Q: The target is a YdcH family protein from an unclassified Methylobacterium, possibly just one domain of it: MSHVPHELANEFPDQGGRIQALRQADGRFAALVERYHTINRAVHRMEARIEPVSDETERAARLERLRLKDEIARWLDAAPRGRQGAELAGH

The starting binder is a nanobody: QVQLQESGGGLVQAGGSLRLSCAASGSSIENAYVGWYRQAPGKQREFVAISAPLFTDYAGSVKGRFTISRDNAKNTVYLQMNSLEPEDTAVYYCNVALGSDDYWGQGTQVTVSA

Folding the sequences together gives this model.
Amino acid sequence: MSHVPHELANEFPDQGGRIQALRQADGRFAALVERYHTINRAVHRMEARIEPVSDETERAARLERLRLKDEIARWLDAAPRGRQGAELAGH
Amino acid sequence: QVQLQESGGGLVQAGGSLRLSCAASGSSIENAYVGWYRQAPGKQREFVAISAPLFTDYAGSVKGRFTISRDNAKNTVYLQMNSLEPEDTAVYYCNVALGSDDYWGQGTQVTVSA
Repeated sequence: MSHVPHELANEFPDQGGRIQALRQADGRFAALVERYHTINRAVHRMEARIEPVSDETERAARLERLRLKDEIARWLDAAPRGRQGAELAGH
Repeated sequence: QVQLQESGGGLVQAGGSLRLSCAASGSSIENAYVGWYRQAPGKQREFVAISAPLFTDYAGSVKGRFTISRDNAKNTVYLQMNSLEPEDTAVYYCNVALGSDDYWGQGTQVTVSA
């Protein structure tokens, strides 16, 4: 069983379906998610000393991971859950 | 999905230089973490260098002698190795980390004679 800290499913619980839908709908979001997975795996290798980079590099990588997570959160906050209007309130 | 082809290895005398290349196909490496690792006989594979979009770093043993670079237009990663020492003798592997996947080349042999 693979357990990588900071996987998107753990950072955004119950949002897997929305994330996949946004990835399919918008290439910019798909690229953002790909960049997040890329940095998260790199941070894991640095922490495990498979890539024993400098402390400055490791810190920079963790900050970029946080920045990417925050950007993903902004996409999710901006996207309606389903639809505005008809699905949410019966209009 | 990404395929990697290393080249540029060979036999060189101590103090010499080699330049390794790693040509990637299948996906762009522009947003990837690209790197070089090496494995000497009987040893575990060890980190040599990494190039990411925002930073570059090296193992302490090669810092100042080796330079990783990339050409995104050619989808290619390079490792310039100067002041080579016999302890640098190894198979050198290119690595591309993109998304949830890691890709590895088949390796290129570098042999540094005393």

How does it sit?

A: Every structure and binding effect here is a computed prediction, not a measurement. Numbering runs sequentially along each chain, without an antibody scheme. The binder's CDR1 and CDR3 lie along the target helix bearing Glu34, Thr38 and Arg41. Its framework residues Tyr37 and Phe47 meet the target loop around Glu51, while CDR2 reaches both that loop and the following helix.

Q: What about asparagine in place of Gly99 and glutamate in place of Ser100? The glycine's backbone hydrogen-bonds to target Thr38, and the serine grazes target His37 and Arg41.

A: This variant scores below the start, with no reliable pose. Position 99 may have little room for a side chain, though either mutation could be responsible.

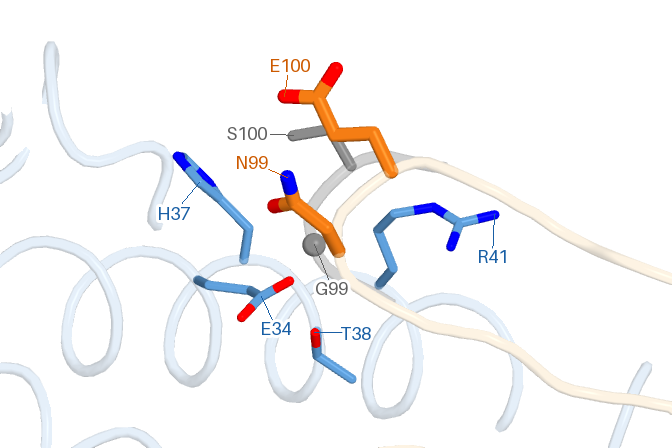
Asparagine and glutamate in place of Gly99 and Ser100 near target Thr38 and Arg41, with old side chains gray, new ones orange and target residues blue. Dashes in these pictures mark polar contacts in a single prediction; the text follows the consensus of the predictions, so the two can differ.

Q: And leucine in place of Ala97, with tyrosine in place of Ser100? The alanine only brushes target Thr38 and Arg45.

A: The pair is expected to help and is kept. Leu97 rests against the target's Arg41, Ala42 and Arg45, and Tyr100 against its His37. The larger side chains probably fill empty space along the helix.

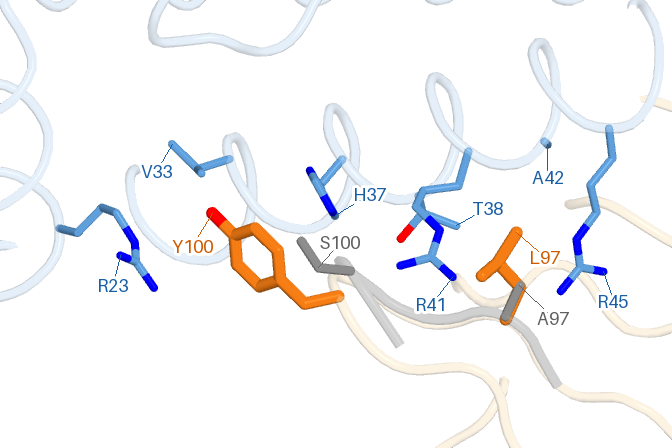
Leucine and tyrosine in place of Ala97 and Ser100, with target His37, Arg41, Ala42 and Arg45.

Q: Next come threonine in place of Asp57, glutamine in place of Asn95 and lysine in place of Tyr100. On the target, Asp57 hydrogen-bonds to Ser54 and Thr57, Asn95 bonds to Arg45, and Tyr100 touches His37.

A: They score far below the best design so far. No dependable pose emerges, so the cause is unclear.

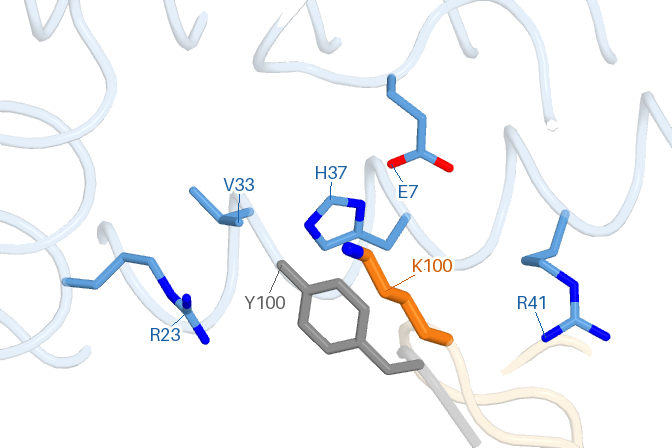
Lysine in place of Tyr100, with target Glu7, His37 and Arg41.

Q: Suppose we put glutamine in place of Asp57, threonine in place of Leu98 and histidine in place of Gly99? Leu98 leans on target Glu34, and the others make the hydrogen bonds already described.

A: That is expected to hurt badly, and the pose is again uncertain. Disturbing two hydrogen-bonding sites at once may be too much.

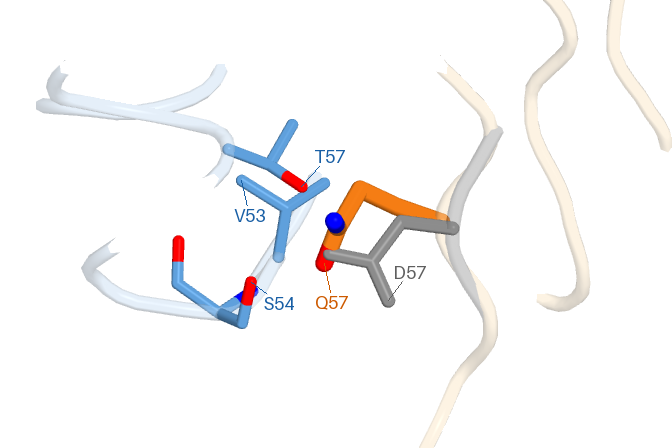
Glutamine in place of Asp57, overlaid on the earlier pose, with target Val53, Ser54 and Thr57.

Q: How about tyrosine in place of Asn31, which now skims target Thr38, and lysine in place of Leu98, beside target Glu34?

A: This scores above the best design so far and replaces it. Tyr31 lies against target Arg35, and Lys98 keeps the Glu34 contact. Aromatic rings pair well with arginine, and lysine complements an acid, so either could contribute.

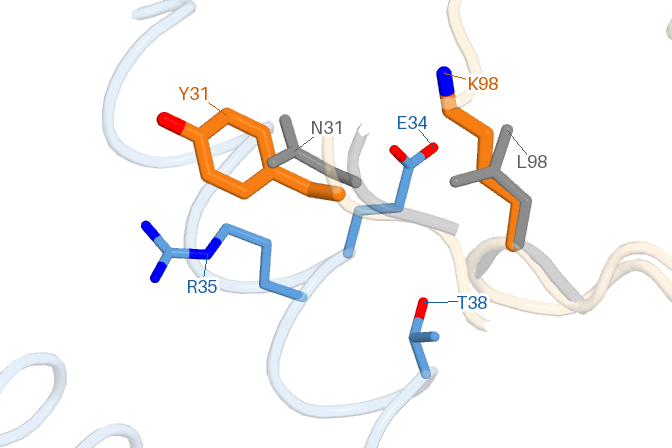
Tyrosine and lysine in place of Asn31 and Leu98, with target Glu34, Arg35 and Thr38.

Q: What of valine in place of Leu97 and isoleucine in place of Tyr100? The leucine spans target Arg41, Ala42 and Arg45; the tyrosine touches target His37 and bonds to Arg41 through its backbone.

A: They are expected to hurt. Val97 reaches only Arg41, and Ile100 keeps His37 but loses the backbone bond, suggesting a looser fit.

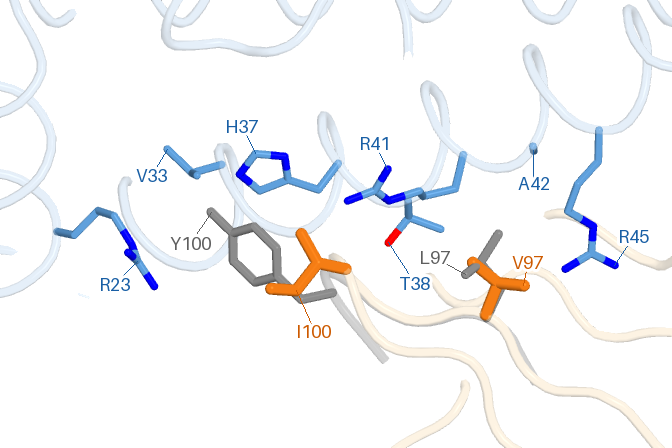
Valine and isoleucine in place of Leu97 and Tyr100, with target His37, Arg41, Ala42 and Arg45.

Q: Take asparagine in place of Leu54, which touches target Glu64, and threonine in place of the hydrogen-bonding Asp57.

A: The variant scores far below the best design so far. Asn54 makes no lasting contact, and the new threonine touches only target Val53. The lost bonds to target Ser54 and Thr57 are the likelier cause.

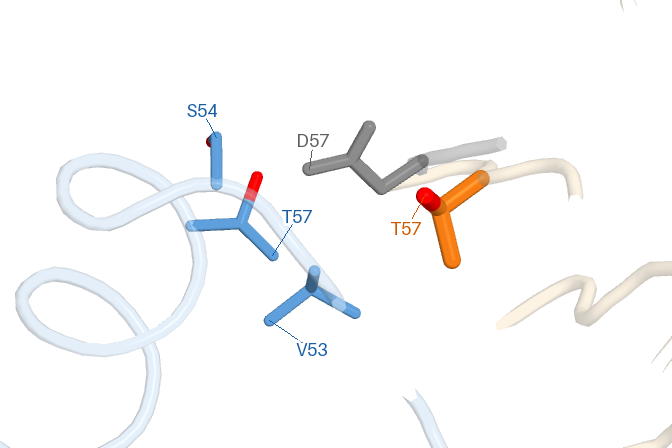
Threonine in place of Asp57, with target Val53, Ser54 and Thr57.

Q: And serine in place of Tyr100, by target His37, with tryptophan in place of Asp102, now salt-bridged to target Arg45?

A: Together they are expected to hurt greatly. Ser100 hardly reaches the target, and Trp102 lies against Arg45 without balancing its charge. Both losses may matter.

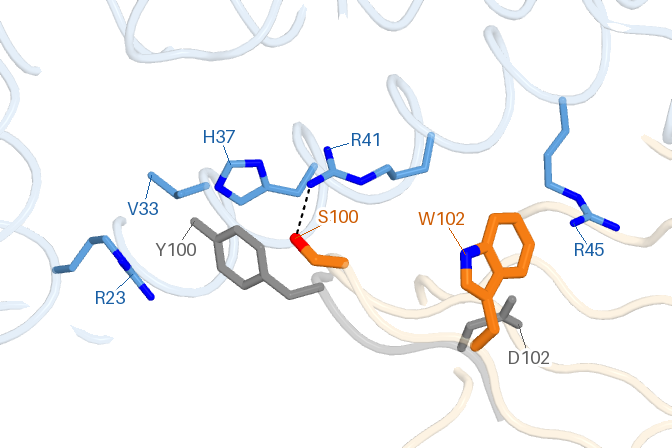
Serine and tryptophan in place of Tyr100 and Asp102, with target His37, Arg41 and Arg45.

Q: What happens with tyrosine in place of Pro53 and serine in place of Tyr58? Neither original consistently touches the target.

A: The variant scores above the best design so far and takes over. The new residues make no consistent contact either, so contacts don't explain the gain.

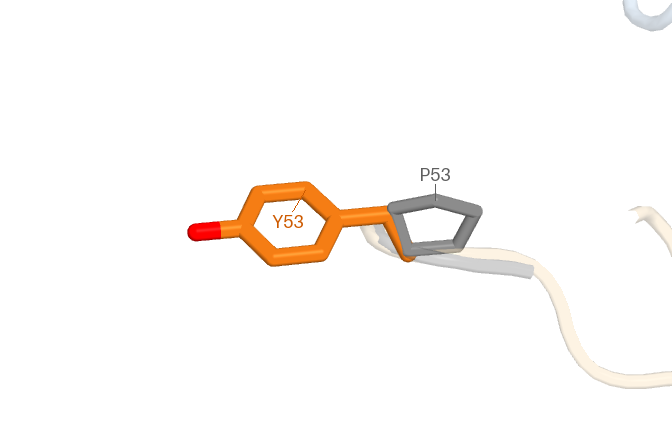
Tyrosine in place of Pro53, with no target residue close enough to draw.

Q: Consider glycine in place of Ala52, glycine in place of Leu54 and threonine in place of Asn95. Ala52 has no regular partner, Leu54 touches target Glu64, and Asn95 bonds to target Arg45.

A: These are expected to help, and all three carry forward. None holds a target contact, although Tyr100 gains packing against target Arg41. The glycines might let CDR2 settle more comfortably.

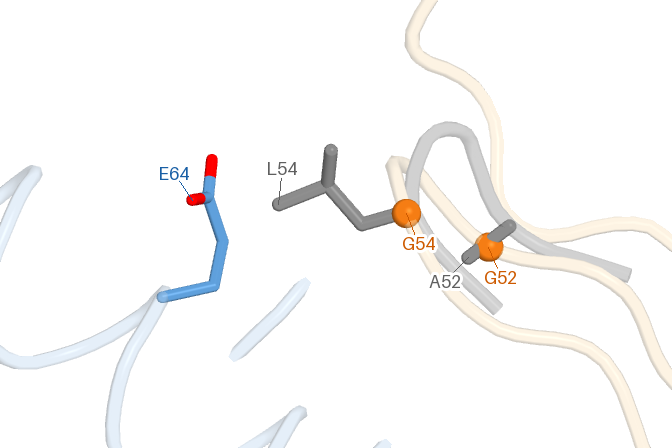
Glycines in place of Ala52 and Leu54, with target Glu64.

Q: How do valine in place of Asp57 and aspartate in place of Leu97 fare? Asp57 still bonds to target Ser54 and Thr57, and Leu97 rests on target Arg41.

A: They score far below the best design so far, even though Asp97 forms salt bridges with target Arg41 and Arg45. Val57 stays in contact, but its side chain cannot hydrogen-bond, which may outweigh the new charge pairs.

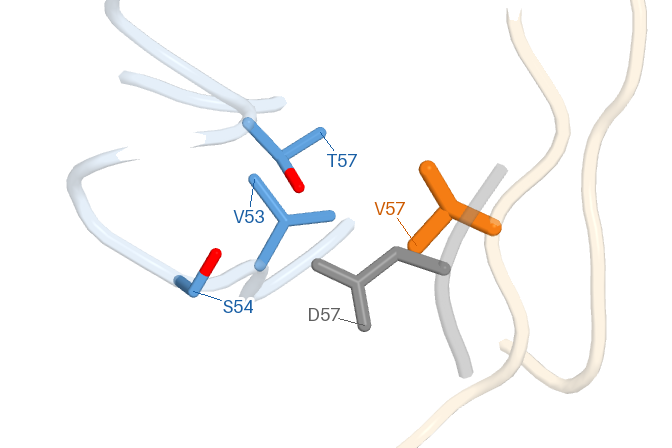
Valine in place of Asp57, with target Val53, Ser54 and Thr57.

Q: What about leucine in place of Phe55 and asparagine in place of Tyr100? Phe55 covers target Ile39, Met46, Thr57, Ala60 and Ala61. Tyr100 now hydrogen-bonds to target Glu7, His37 and Arg41.

A: The variant scores about level and is not adopted. Leu55 loses Ile39 and Met46, and Asn100 only packs against His37. New contacts from binder Tyr53 to target Arg35 and Thr38 may compensate.

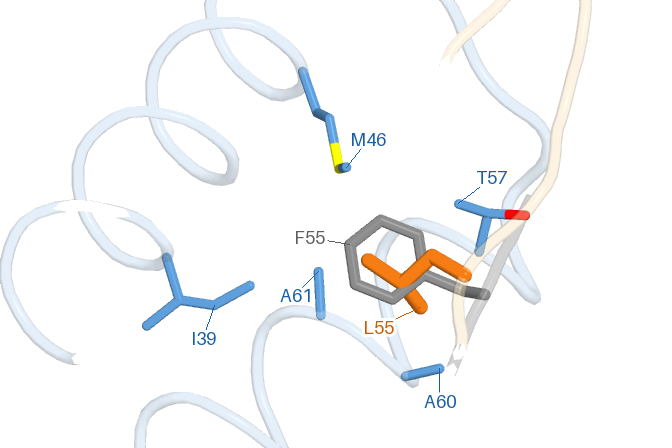
Leucine in place of Phe55, with target Ile39, Met46, Thr57, Ala60 and Ala61.

Q: And aspartate in place of Tyr31, asparagine in place of Lys98 and leucine in place of Tyr100? On the target, these respectively touch Arg35, form a salt bridge with Glu34, and bond to Glu7, His37 and Arg41.

A: The combination is expected to hurt severely. It yields no trustworthy pose, so no single mutation can be blamed.

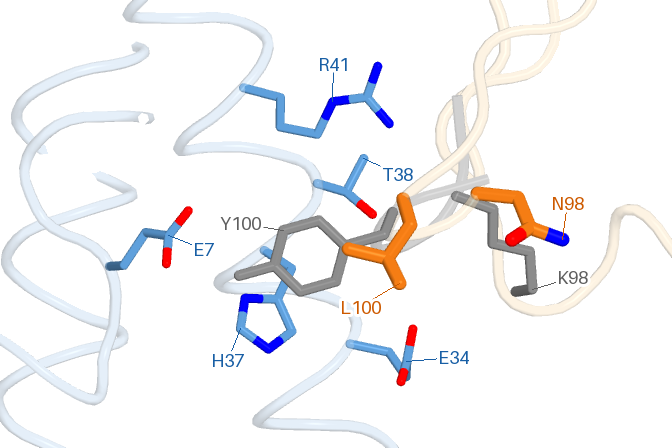
Asparagine and leucine in place of Lys98 and Tyr100, with target Glu7, Glu34, His37 and Arg41.

Q: Suppose there is tryptophan in place of both Leu97, on target Arg41, and Gly99, bonded to target Thr38?

A: That scores far below the best design so far. Trp97 meets target Arg45, while Trp99 keeps the backbone bond and adds target Arg23, Val33, Glu34 and His37. But binder Asp102 loses its salt bridge, so the bulk may displace neighbors.

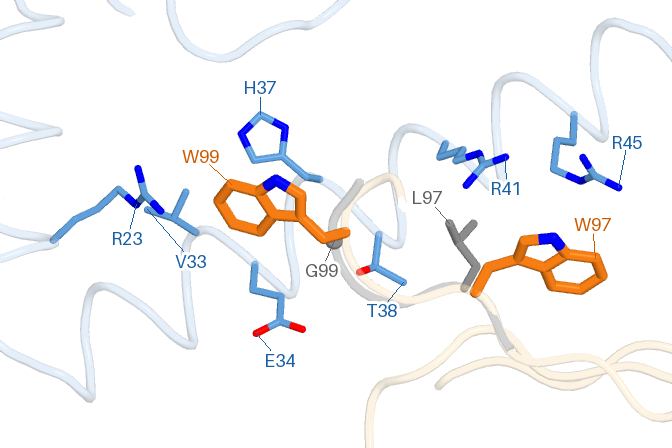
Tryptophans in place of Leu97 and Gly99, with target Glu34, His37, Thr38 and Arg45.

Q: What of lysine in place of Tyr31, on target Arg35, and leucine in place of Tyr33? Tyr33 contacts target Ala42 and Met46 and hydrogen-bonds to Glu51.

A: This is expected to hurt. Lys31 finds no stable partner, perhaps repelled by the arginine. Leu33 touches only target Thr38 and has no hydroxyl to offer Glu51.

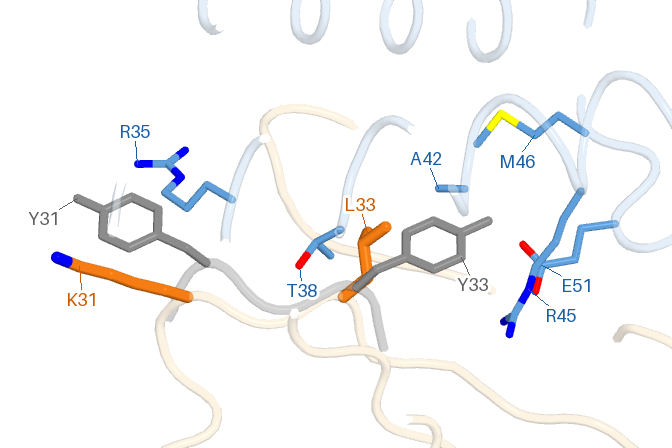
Lysine and leucine in place of Tyr31 and Tyr33, with target Arg35, Thr38, Met46 and Glu51.

Q: And aspartate in place of that same Tyr33, with histidine in place of Ile50, which sits against target Glu51 and Val53?

A: They score far below the best design so far. Asp33 touches target Ala42 but brings negative charge near Glu51, and His50 makes only glancing contact. Repulsion and poorer packing probably combine.

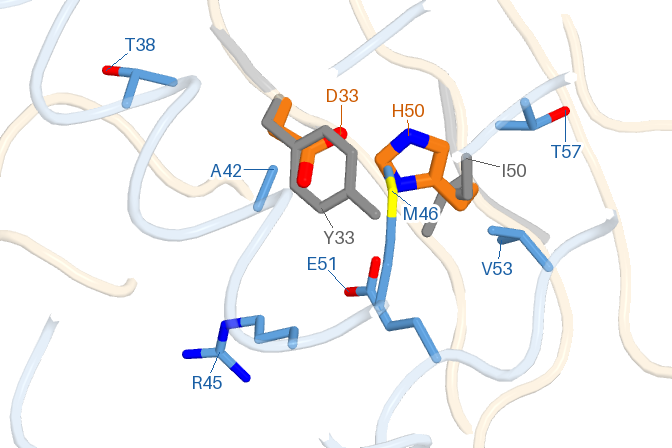
Aspartate and histidine in place of Tyr33 and Ile50, with target Ala42, Met46, Glu51 and Val53.

Q: How about aspartate in place of Tyr31, on target Arg35, and leucine in place of Lys98, paired with target Glu34?

A: Little change is expected, and the best design so far stands. Asp31 gains a salt bridge to Arg35 while Leu98 gives up the one to Glu34, possibly an even trade.

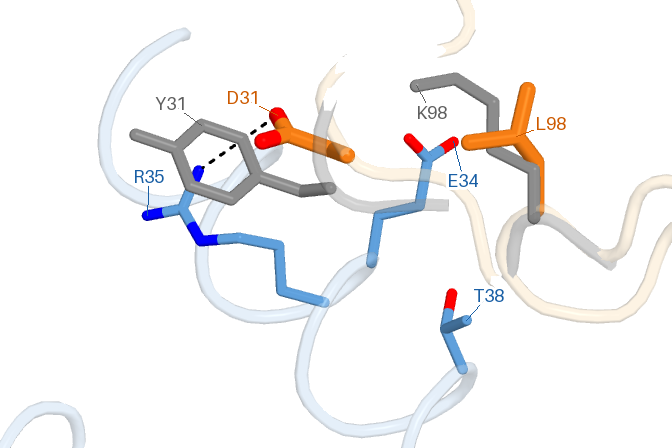
Aspartate and leucine in place of Tyr31 and Lys98, with target Glu34, Arg35 and Thr38.

Q: Take leucine in place of Phe55, on the target patch around Met46, with methionine in place of Tyr100, on target His37 and Arg41.

A: It scores about the same and is set aside. Leu55 retains target Thr57, Ala60 and Ala61, and Met100 retains His37. Binder Tyr53 again picks up target Arg35 and Thr38, perhaps offsetting the losses.

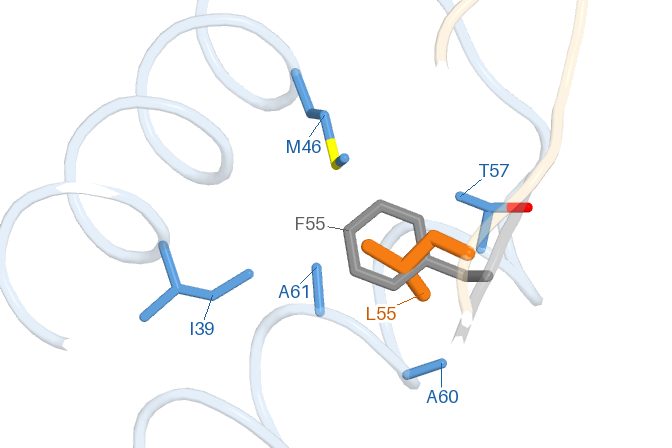
Leucine in place of Phe55, with target Ile39, Met46, Thr57, Ala60 and Ala61.

Q: And aspartate in place of Tyr31, on target Arg35, with phenylalanine in place of Tyr100, bonded to target Glu7, His37 and Arg41?

A: These are expected to hurt badly, leaving no credible pose. Phenylalanine lacks the hydroxyl, but other variants tolerated losing Tyr100 or gaining Asp31, so the cause remains unclear.

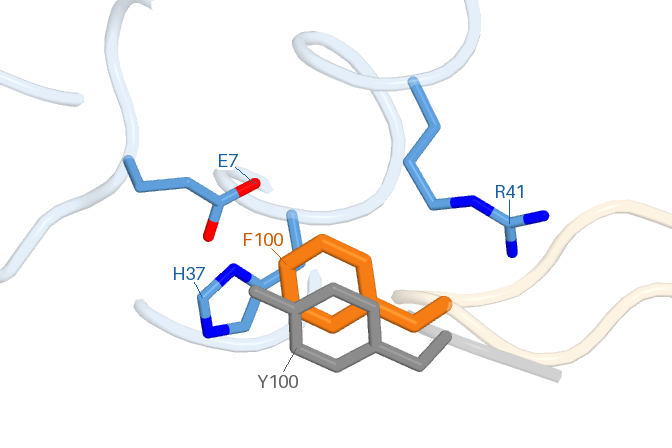
Phenylalanine in place of Tyr100, overlaid on the earlier pose, with target Glu7, His37 and Arg41.

Q: Which design is best overall?

A: The one that gained Gly52, Gly54 and Thr95, on top of Tyr31, Tyr53, Ser58, Leu97, Lys98 and Tyr100. It scores far above the start, with a confidently predicted interface: QVQLQESGGGLVQAGGSLRLSCAASGSSIEYAYVGWYRQAPGKQREFVAISGYGFTDSAGSVKGRFTISRDNAKNTVYLQMNSLEPEDTAVYYCTVLKGYDDYWGQGTQVTVSA

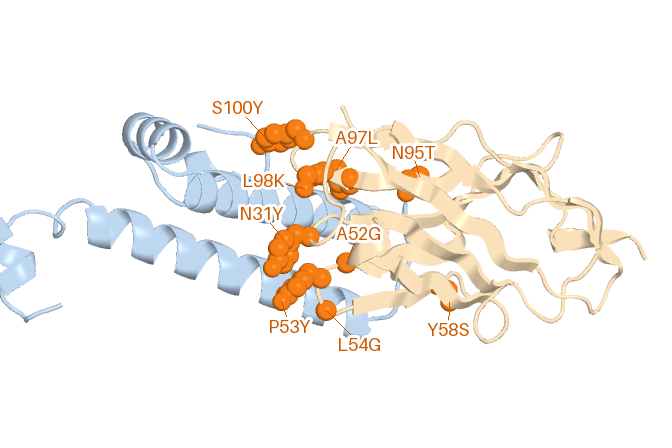
The final complex, target pale blue and binder pale orange, with side chains that differ from the start as orange spheres.

Q: What does this target want from a binder?

A: Mutations always came in groups, so individual preferences are inferences. Around the target's loop, the predictions favor binder Asp57 bonding to target Ser54 and Thr57, Tyr33 and Tyr37 bonding to target Glu51, and hydrophobic Phe47 and Ile50 against target Val53. Binder position 55 suits phenylalanine or leucine near target Ala60 and Ala61.

Along the target's helix, they favor binder Tyr31 at Arg35, Leu97 at Arg41, Lys98 at Glu34, a compact Gly99 at Thr38, Tyr100 at His37 and Asp102 at Arg45. Positions 31, 98 and 100 allow alternatives in some combinations.

They disfavor replacing binder Asp57, Tyr33 or Gly99, putting an acid beside target Glu51, and crowding CDR3 with tryptophans. Extra contacts or salt bridges alone do not ensure better predicted binding.